# Mutating a minibinder against a bacterial ATPase

The starting design is a 66-residue minibinder with three helices. Helix 2 lies across loops, strands and a helical stretch of its target, a bacterial ATPase, while helix 3 adds contacts to that helical stretch.

Target sequence: MKAEVSVVGKEIIGIKTFDAPRELVWDAWTDPKHVAIWWGPNGFTNTIHEMSVKPGGIWRFIMHGPDGVDYPNRIEFIEVVKPEKLVYDHGDDSNPKQFHVTVLFEEEGSKTKLTMRSRFPSEEDVKNVADFALDGLRETLGRLENFLGKK

Starting binder: MTPKELFEEVRELRKKVPDSFALNVLGQGLGSAIRKLNQGDESEETKEKFRKAIKFLEKLIEKQKQ

In silico complex, binder last:
């Protein structure tokens, strides 16, 4: 139910089981019309400039914060194994490889266990952001749950 | 200080730091606290979140001087 979020070494890890089959959770993550709705902590909205979900493909988007601040983002996909695995580098245009993400979509009966591992360059980098990143990740996965629960 | 005053300090300090992923993560992590502030929340929890953001930004500003 509630997302489990933690710091392990250089990684921030989120684990959540969704009451939906993998194909729907995958689609929510990879269709720009869907991901734009749920992506980000509570209060964020999104503008997607491009999204090509394939190895070497780019997802370039702006997260619009509830404080009125825009956060440009750039994701470069490395692995795309539908419907079970995404691997990508996440950053922005100035620093495109700020952290490395693996998302696993595991089938559990009719449900999906999602594991998101975000690897940073050092433990210090994780420590510096952990107080904010864990809350953000928990909220983001909750928004995905809410999106999947709507028909 | 009120949560609103603490948040205004966060915004002022943010102007002194160039864009970076650390600031992207900070902004994302403050989303819930900002929503609570906008709803009139005066809790110590909300204040503490902004105080942590202030300390984080002050640390980044000091690193730029080195």
């Amino acid at each position: 139910m509630k997302a489990e979020v933690s710091v392990v070494g250089k990684e921030i890890i989120g684990i959540k089981t969704f009451d939906a089959p993998r194909e729907l959770v995958w689609d929510a993550w990879t269709d720009p019309k869907h991901v734009a709705i749920w992506w980000g902590p509570n209060g964020f909205t999104n503008t997607i400039h491009e999204m090509s979900v394939k190895p070497g493909g780019i997802w370039r988007f702006i997260m619009h914060g509830p404080d009125g601040v825009d956060y440009p983002n750039r994701i470069e996909f490395i692995e795309v194994v539908k419907p079970e695995k995404l691997v990508y580098d996440h950053g922005d245009d100035s620093n495109p490889k700020q952290f490395h993400v693996t998302v696993l979509f595991e089938e559990e009966g009719s449900k999906t266990k999602l594991t998101m591992r975000s690897r940073f360059p050092s433990e210090e980098d994780v420590k510096n952001v952990a107080d904010f990143a864990l809350d953000g990740l928990r909220e983001t996965l909750g928004r995905l749950e809410n999106f999947l629960g709507k028909k | 200080m009120t949560p609103k005053e603490l948040f205004e300090e966060v915004r002022e300090l943010r102007k002194k730091v160039p864009d970076s992923f650390a600031l992207n993560v900070l902004g994302q992590g403050l989303g819930s606290a900002i929503r609570k502030l906008n709803q009139g929340d005066e809790s110590e929890e909300t204040k503490e979140k902004f105080r942590k953001a202030i300390k984080f930004l002050e640390k980044l500003i000091e690193k730029q001087k080195q």

Residues belong to the binder unless marked as the target's. L26, L30, K52, A53 and F56 gather around target F132, and K49 forms a salt bridge with target D135. Along helix 2, F21 rests against target Q98, F99 and F120, and Q28 against target P41, F44 and M63.

Every structure and binding outcome here comes from computation rather than experiment. Each candidate is compared with the parent sequence, the best design so far.

## 1. L26F/G31V/R35H

Would L26F/G31V/R35H be worth keeping for binding?

Result: No, predicted binding declines. In the parent, L26 touches target F132, R35 touches target N42, and G31 grazes target N42, F44 and P66. The candidate cannot be placed reliably, so its contacts are unknown. Branched valine may crowd those loops, but no mutation is isolated.

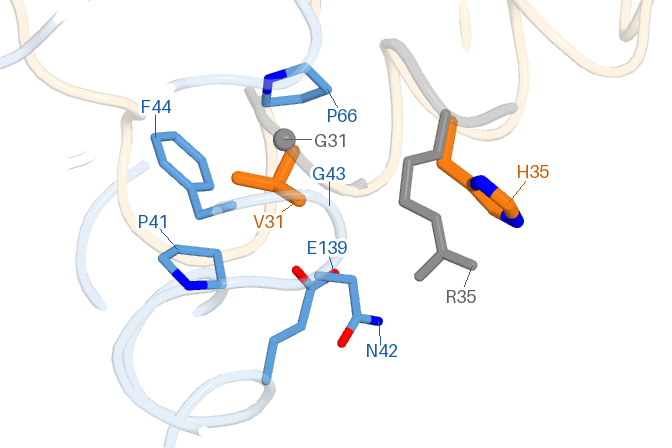
G31V and R35H laid onto the parent's pose near target N42, F44 and P66, with old side chains gray, new ones orange and target residues blue. These views use one predicted model apiece and draw its polar contacts as dashes; the discussion ignores those that don't recur across predictions.

## 2. R11K/F21Y/L26F

Where does R11K/F21Y/L26F land relative to the parent sequence?

Result: On par in predicted binding, so the parent stays. Y21 adds a backbone hydrogen bond to target Q98 but leaves target F99. F26 meets target F132 as leucine does, and position 11 remains unengaged. Gains and losses may cancel, and L26F alone looks unlikely to explain the previous decline.

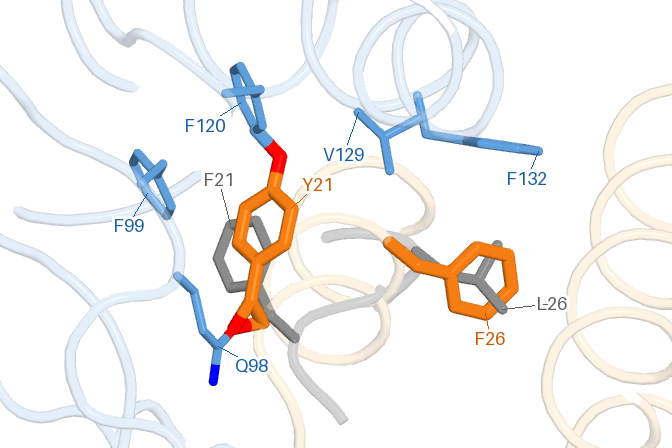
F21Y and L26F with target Q98, F99, F120 and F132.

## 3. L26E/G29N/K49F

Any binding penalty from L26E/G29N/K49F?

Result: Yes, a penalty is predicted, and no dependable pose emerges. Plausibly, glutamate suits the ring of target F132 poorly, or asparagine needs more room than G29 has beside target F132 and D135. Phenylalanine also cannot supply the salt bridge K49 makes.

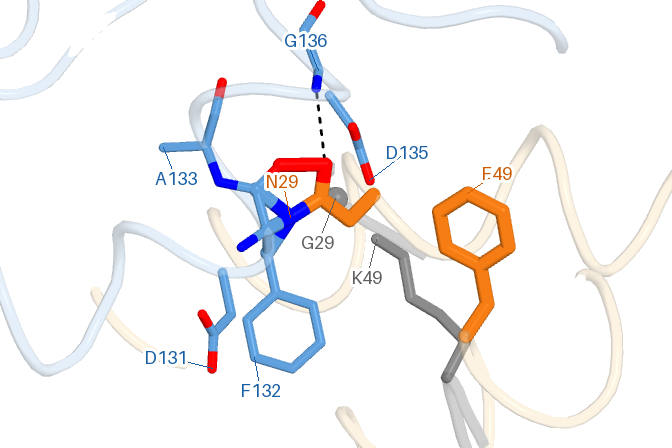
G29N and K49F with target D131, F132 and D135.

## 4. L26I/G29V/F56H

If L26I/G29V/F56H were adopted, would binding benefit?

Result: No, modelled binding weakens, and the placement is uncertain. All three original residues border target F132. Branched side chains on helix 2 and a more polar ring on helix 3 may disturb the fit around it.

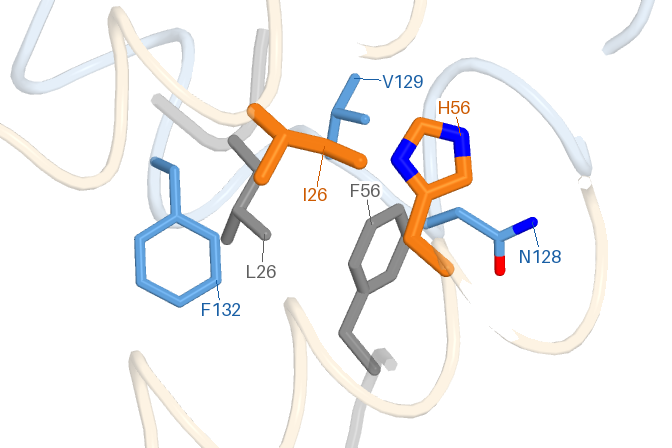
F56H and L26I with target N128, V129 and F132.

## 5. R35L

Where does R35L stand against the parent sequence?

Result: Far above it in predicted binding, and R35L is carried forward. Arginine packs only against target N42, whereas leucine also reaches target G43 and P66. Its compact, nonpolar side chain probably seats helix 2 better on these loops. Elsewhere, S32 gains a hydrogen bond to target N42 and R14 a salt bridge to target D67, although contacts with target D131 and N128 lapse.

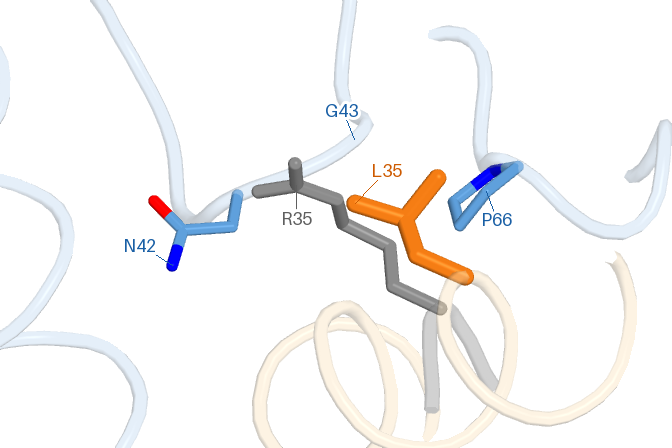
R35L with target N42, G43 and P66.

## 6. N24R/G31A/N38Q

Does N24R/G31A/N38Q carry a binding penalty?

Result: None; it is a predicted bonus, and all three helix 2 mutations join the parent sequence. R24 keeps asparagine's contact with target Y71, and its longer, charged side chain adds hydrogen bonds to target N73 and Q98 and a salt bridge to target D92. A31 settles against target P41 and F44, where glycine has little to offer. Q38, one carbon longer than asparagine, hydrogen-bonds to the backbone of target P66. Each may contribute, but their shares are unknown.

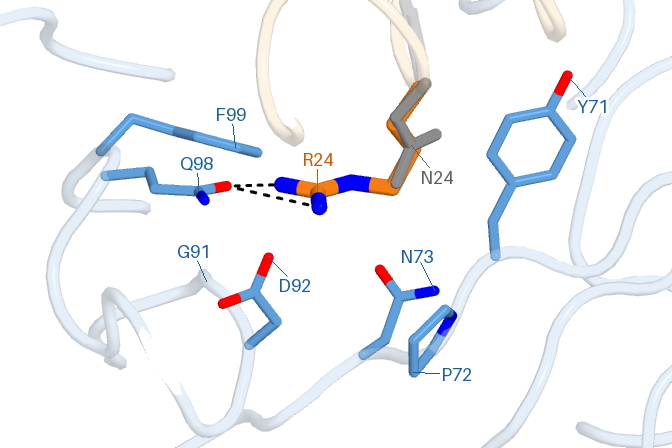
N24R with target Y71, N73, D92 and Q98.

## 7. R11M/G27A/I34T

Is R11M/G27A/I34T worth adopting for binding?

Result: Not especially; predicted binding barely changes, and the parent stays. M11 brushes target D67 and V69, while T34 keeps isoleucine's contacts with target P66 and D67. A27 presses on target Y71, which glycine only skims, and R14 also engages that ring. Added contacts need not bring a gain.

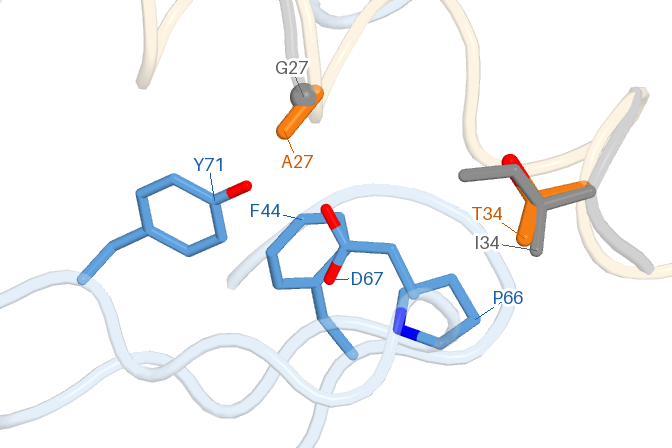
I34T and G27A with target P66, D67 and Y71.

## 8. R11M

How does R11M alone compare with the parent sequence?

Result: Level in computed binding, and it is not kept. Arginine has no lasting target contact here on helix 1, and methionine only grazes target D67 and V69. The position seems peripheral.

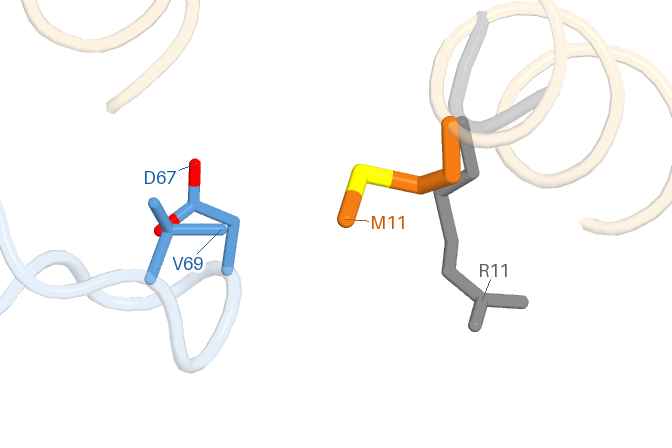
R11M with target D67 and V69.

## 9. R24N/L35R/K49M

Any cost to binding from R24N/L35R/K49M?

Result: Yes, a large predicted cost. N24 retains target Y71 but loses the polar links to target N73, D92 and Q98. R35 gives up target G43, M49 loses the salt bridge to target D135, and S32 no longer bonds to target N42. Reversing two adopted mutations probably matters, though their effects cannot be separated from that of K49M.

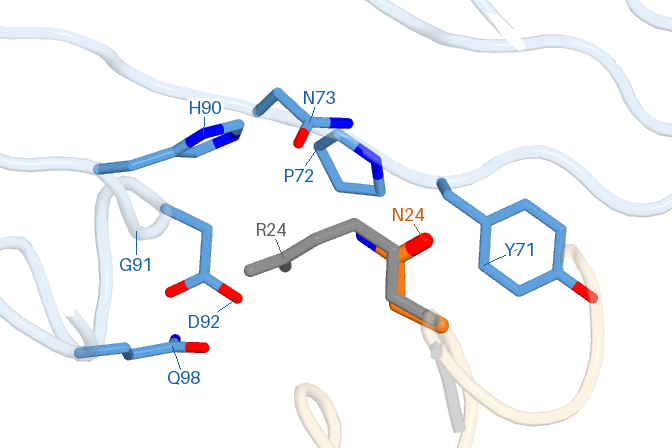
R24N with target Y71, N73, D92 and Q98.

## 10. R24A/V25L/L26Q

Would R24A/V25L/L26Q be worth keeping?

Result: No, predicted binding falls sharply. A24 still touches target Y71 but cannot make arginine's polar bonds. L25 trades target F132 for target F120, and Q26 sets a polar side chain against target F132. The S32 bond to target N42 also goes. Lost bonds and poorer nonpolar cover may both count.

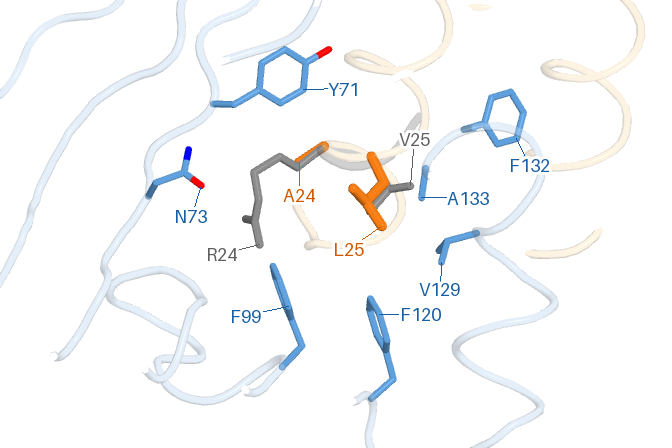
R24A and V25L with target Y71, N73, F120 and F132.

## 11. R14K/A31F/L35T

Where does R14K/A31F/L35T land relative to the parent sequence?

Result: Far below it in predicted binding, with no trustworthy pose. In the parent, R14 pairs with target D67, while A31 and L35 cover the target loop from P41 to F44. Phenylalanine may be too bulky there, and threonine offers less nonpolar surface than leucine.

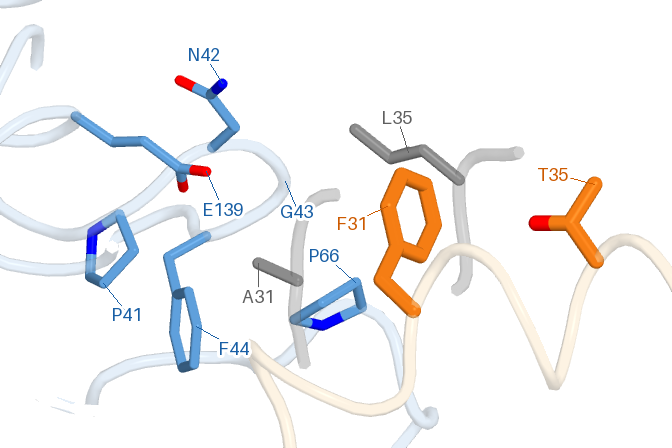
A31F and L35T with target P41, N42, F44 and P66.

## 12. A53M

Any binding penalty from A53M?

Result: Yes, a heavy one is predicted. Both side chains touch target F132 from helix 3, but with methionine, V25 loses that ring. Further off, A31 shifts from target P41 to target P66, and S32 loses its bond to target N42. The extra bulk seems to nudge helix 2 out of its seat.

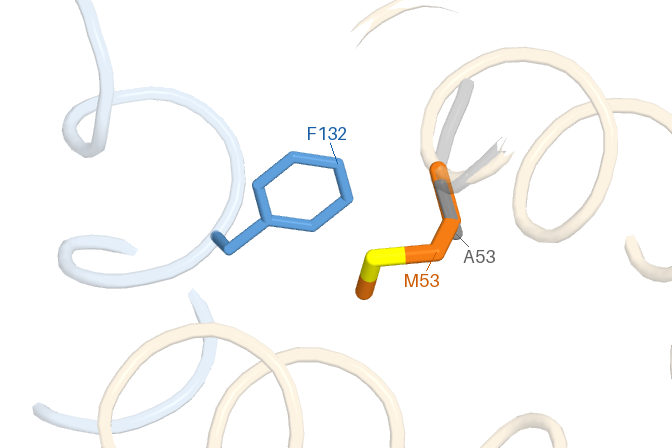
A53M with target F132.

## 13. R24N/Q28L/L35H

If R24N/Q28L/L35H were adopted, would binding benefit?

Result: No, modelled binding drops steeply. N24 loses arginine's bonds and scarcely reaches target Y71. L28 keeps target F44 and M63 but not target P41, and H35 holds only target G43. Contact thins at several points along helix 2, so no single mutation can be blamed.

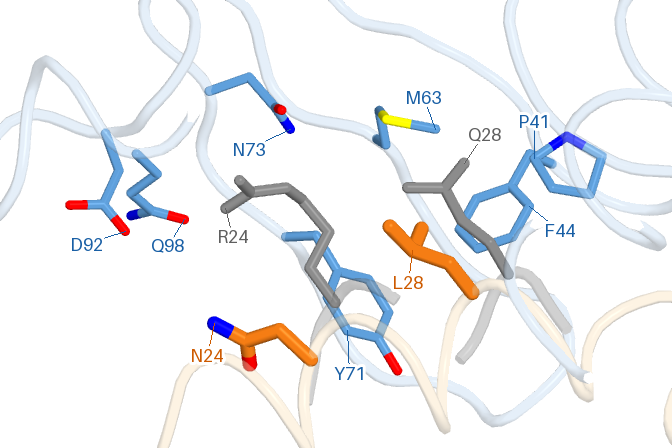
R24N and Q28L with target P41, F44, M63, Y71 and D92.

## 14. R24F/L26Q/K49E

Where does R24F/L26Q/K49E stand against the parent sequence?

Result: Far below it in computed binding. F24 lies against target M63, Y71 and N73 without arginine's polar bonds, and Q26 again meets target F132. E49 puts a negative charge near target D135, likely turning attraction into repulsion.

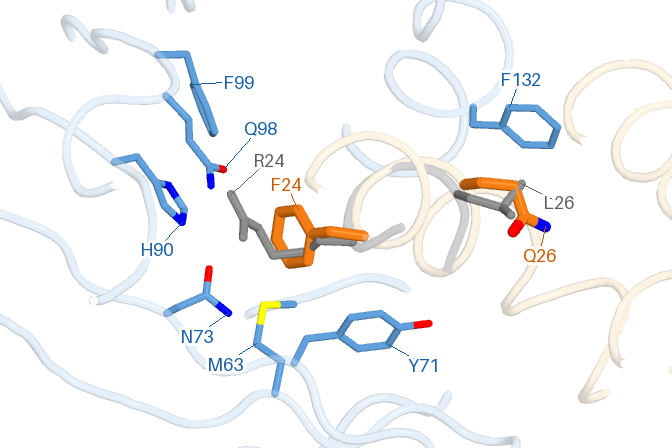
R24F and L26Q with target M63, Y71, N73 and F132.

## 15. F21Y/A31P/K52E

Does F21Y/A31P/K52E carry a binding penalty?

Result: Yes, a large predicted one. Y21 gains hydrogen bonds to target Q98 and D125 but leaves target F99 and V129. P31 adds target P66, yet neighboring S32 loses its bond to target N42. E52 leans on target F132 and brings like charge near target D131. Since candidate 2 tolerates F21Y in an earlier parent, helix distortion by proline and charge repulsion are the likelier causes.

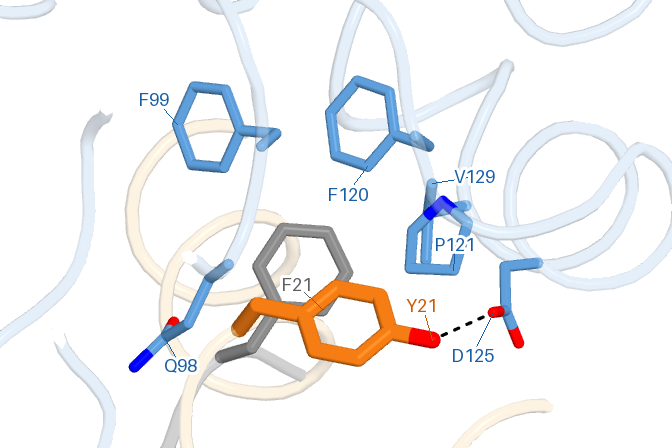
F21Y with target Q98, F99, F120 and D125.

## 16. I34T

Is I34T alone worth adopting for binding?

Result: Not especially; predicted binding hardly moves, and the parent stays. Threonine touches target P66 and D67 just as isoleucine does, and R14 gains a hydrogen bond to target Y71. Either branched side chain appears to serve.

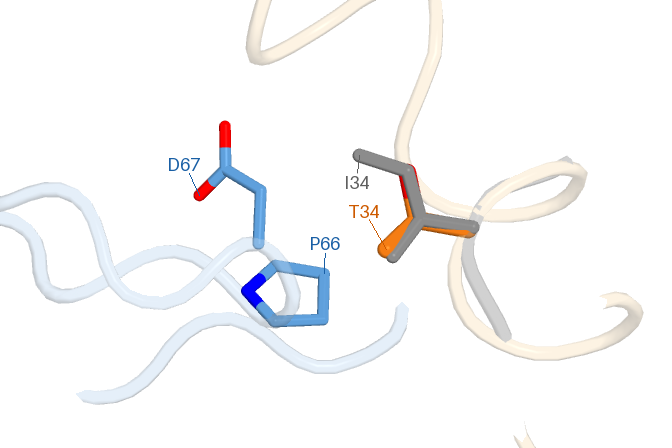
I34T with target P66 and D67.

## What does this target want from a binder?

The best design is candidate 6, carrying N24R/G31A/R35L/N38Q. It is predicted to bind far better than the start, with a confidently modelled interface.

Final binder: MTPKELFEEVRELRKKVPDSFALRVLGQGLASAILKLQQGDESEETKEKFRKAIKFLEKLIEKQKQ

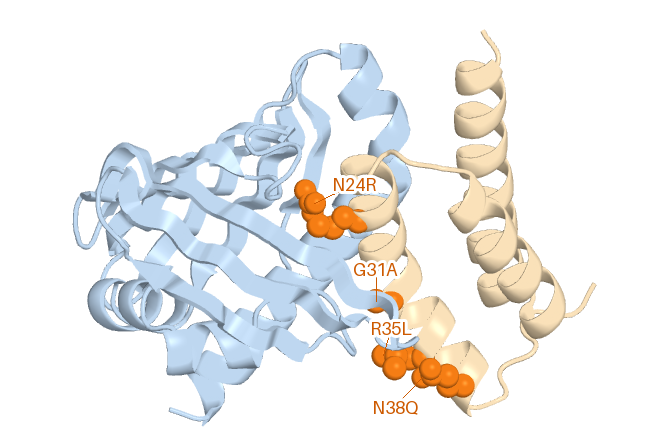
The final complex, target pale blue and binder pale orange, with side chains that differ from the start as orange spheres.

The predictions favor a helix 2 that sits closely on the target's loops. Leucine at 35, against target N42, G43 and P66, has the clearest support. Arginine at 24, alanine at 31 and glutamine at 38 are favored as a set, combining a small packing group with longer polar side chains. Every candidate replacing R24 fares far worse, though each carries other mutations. The S32 bond to target N42 may signal good seating, as several large predicted declines lack it.

Around target F132, the predictions favor nonpolar V25, L26 and F56, a small alanine at 53, and a positive K49 facing target D135. An aromatic ring at 21 covers target F120, while positions 11 and 34 tolerate the substitutions tried.

Methionine at 53 is the clearest thing to avoid. With less certainty, since these changes come in combinations, the predictions also disfavor larger residues at 29, bulk or proline at 31, polar residues at 26, and acidic residues at 49 or 52 near the target's D135 and D131.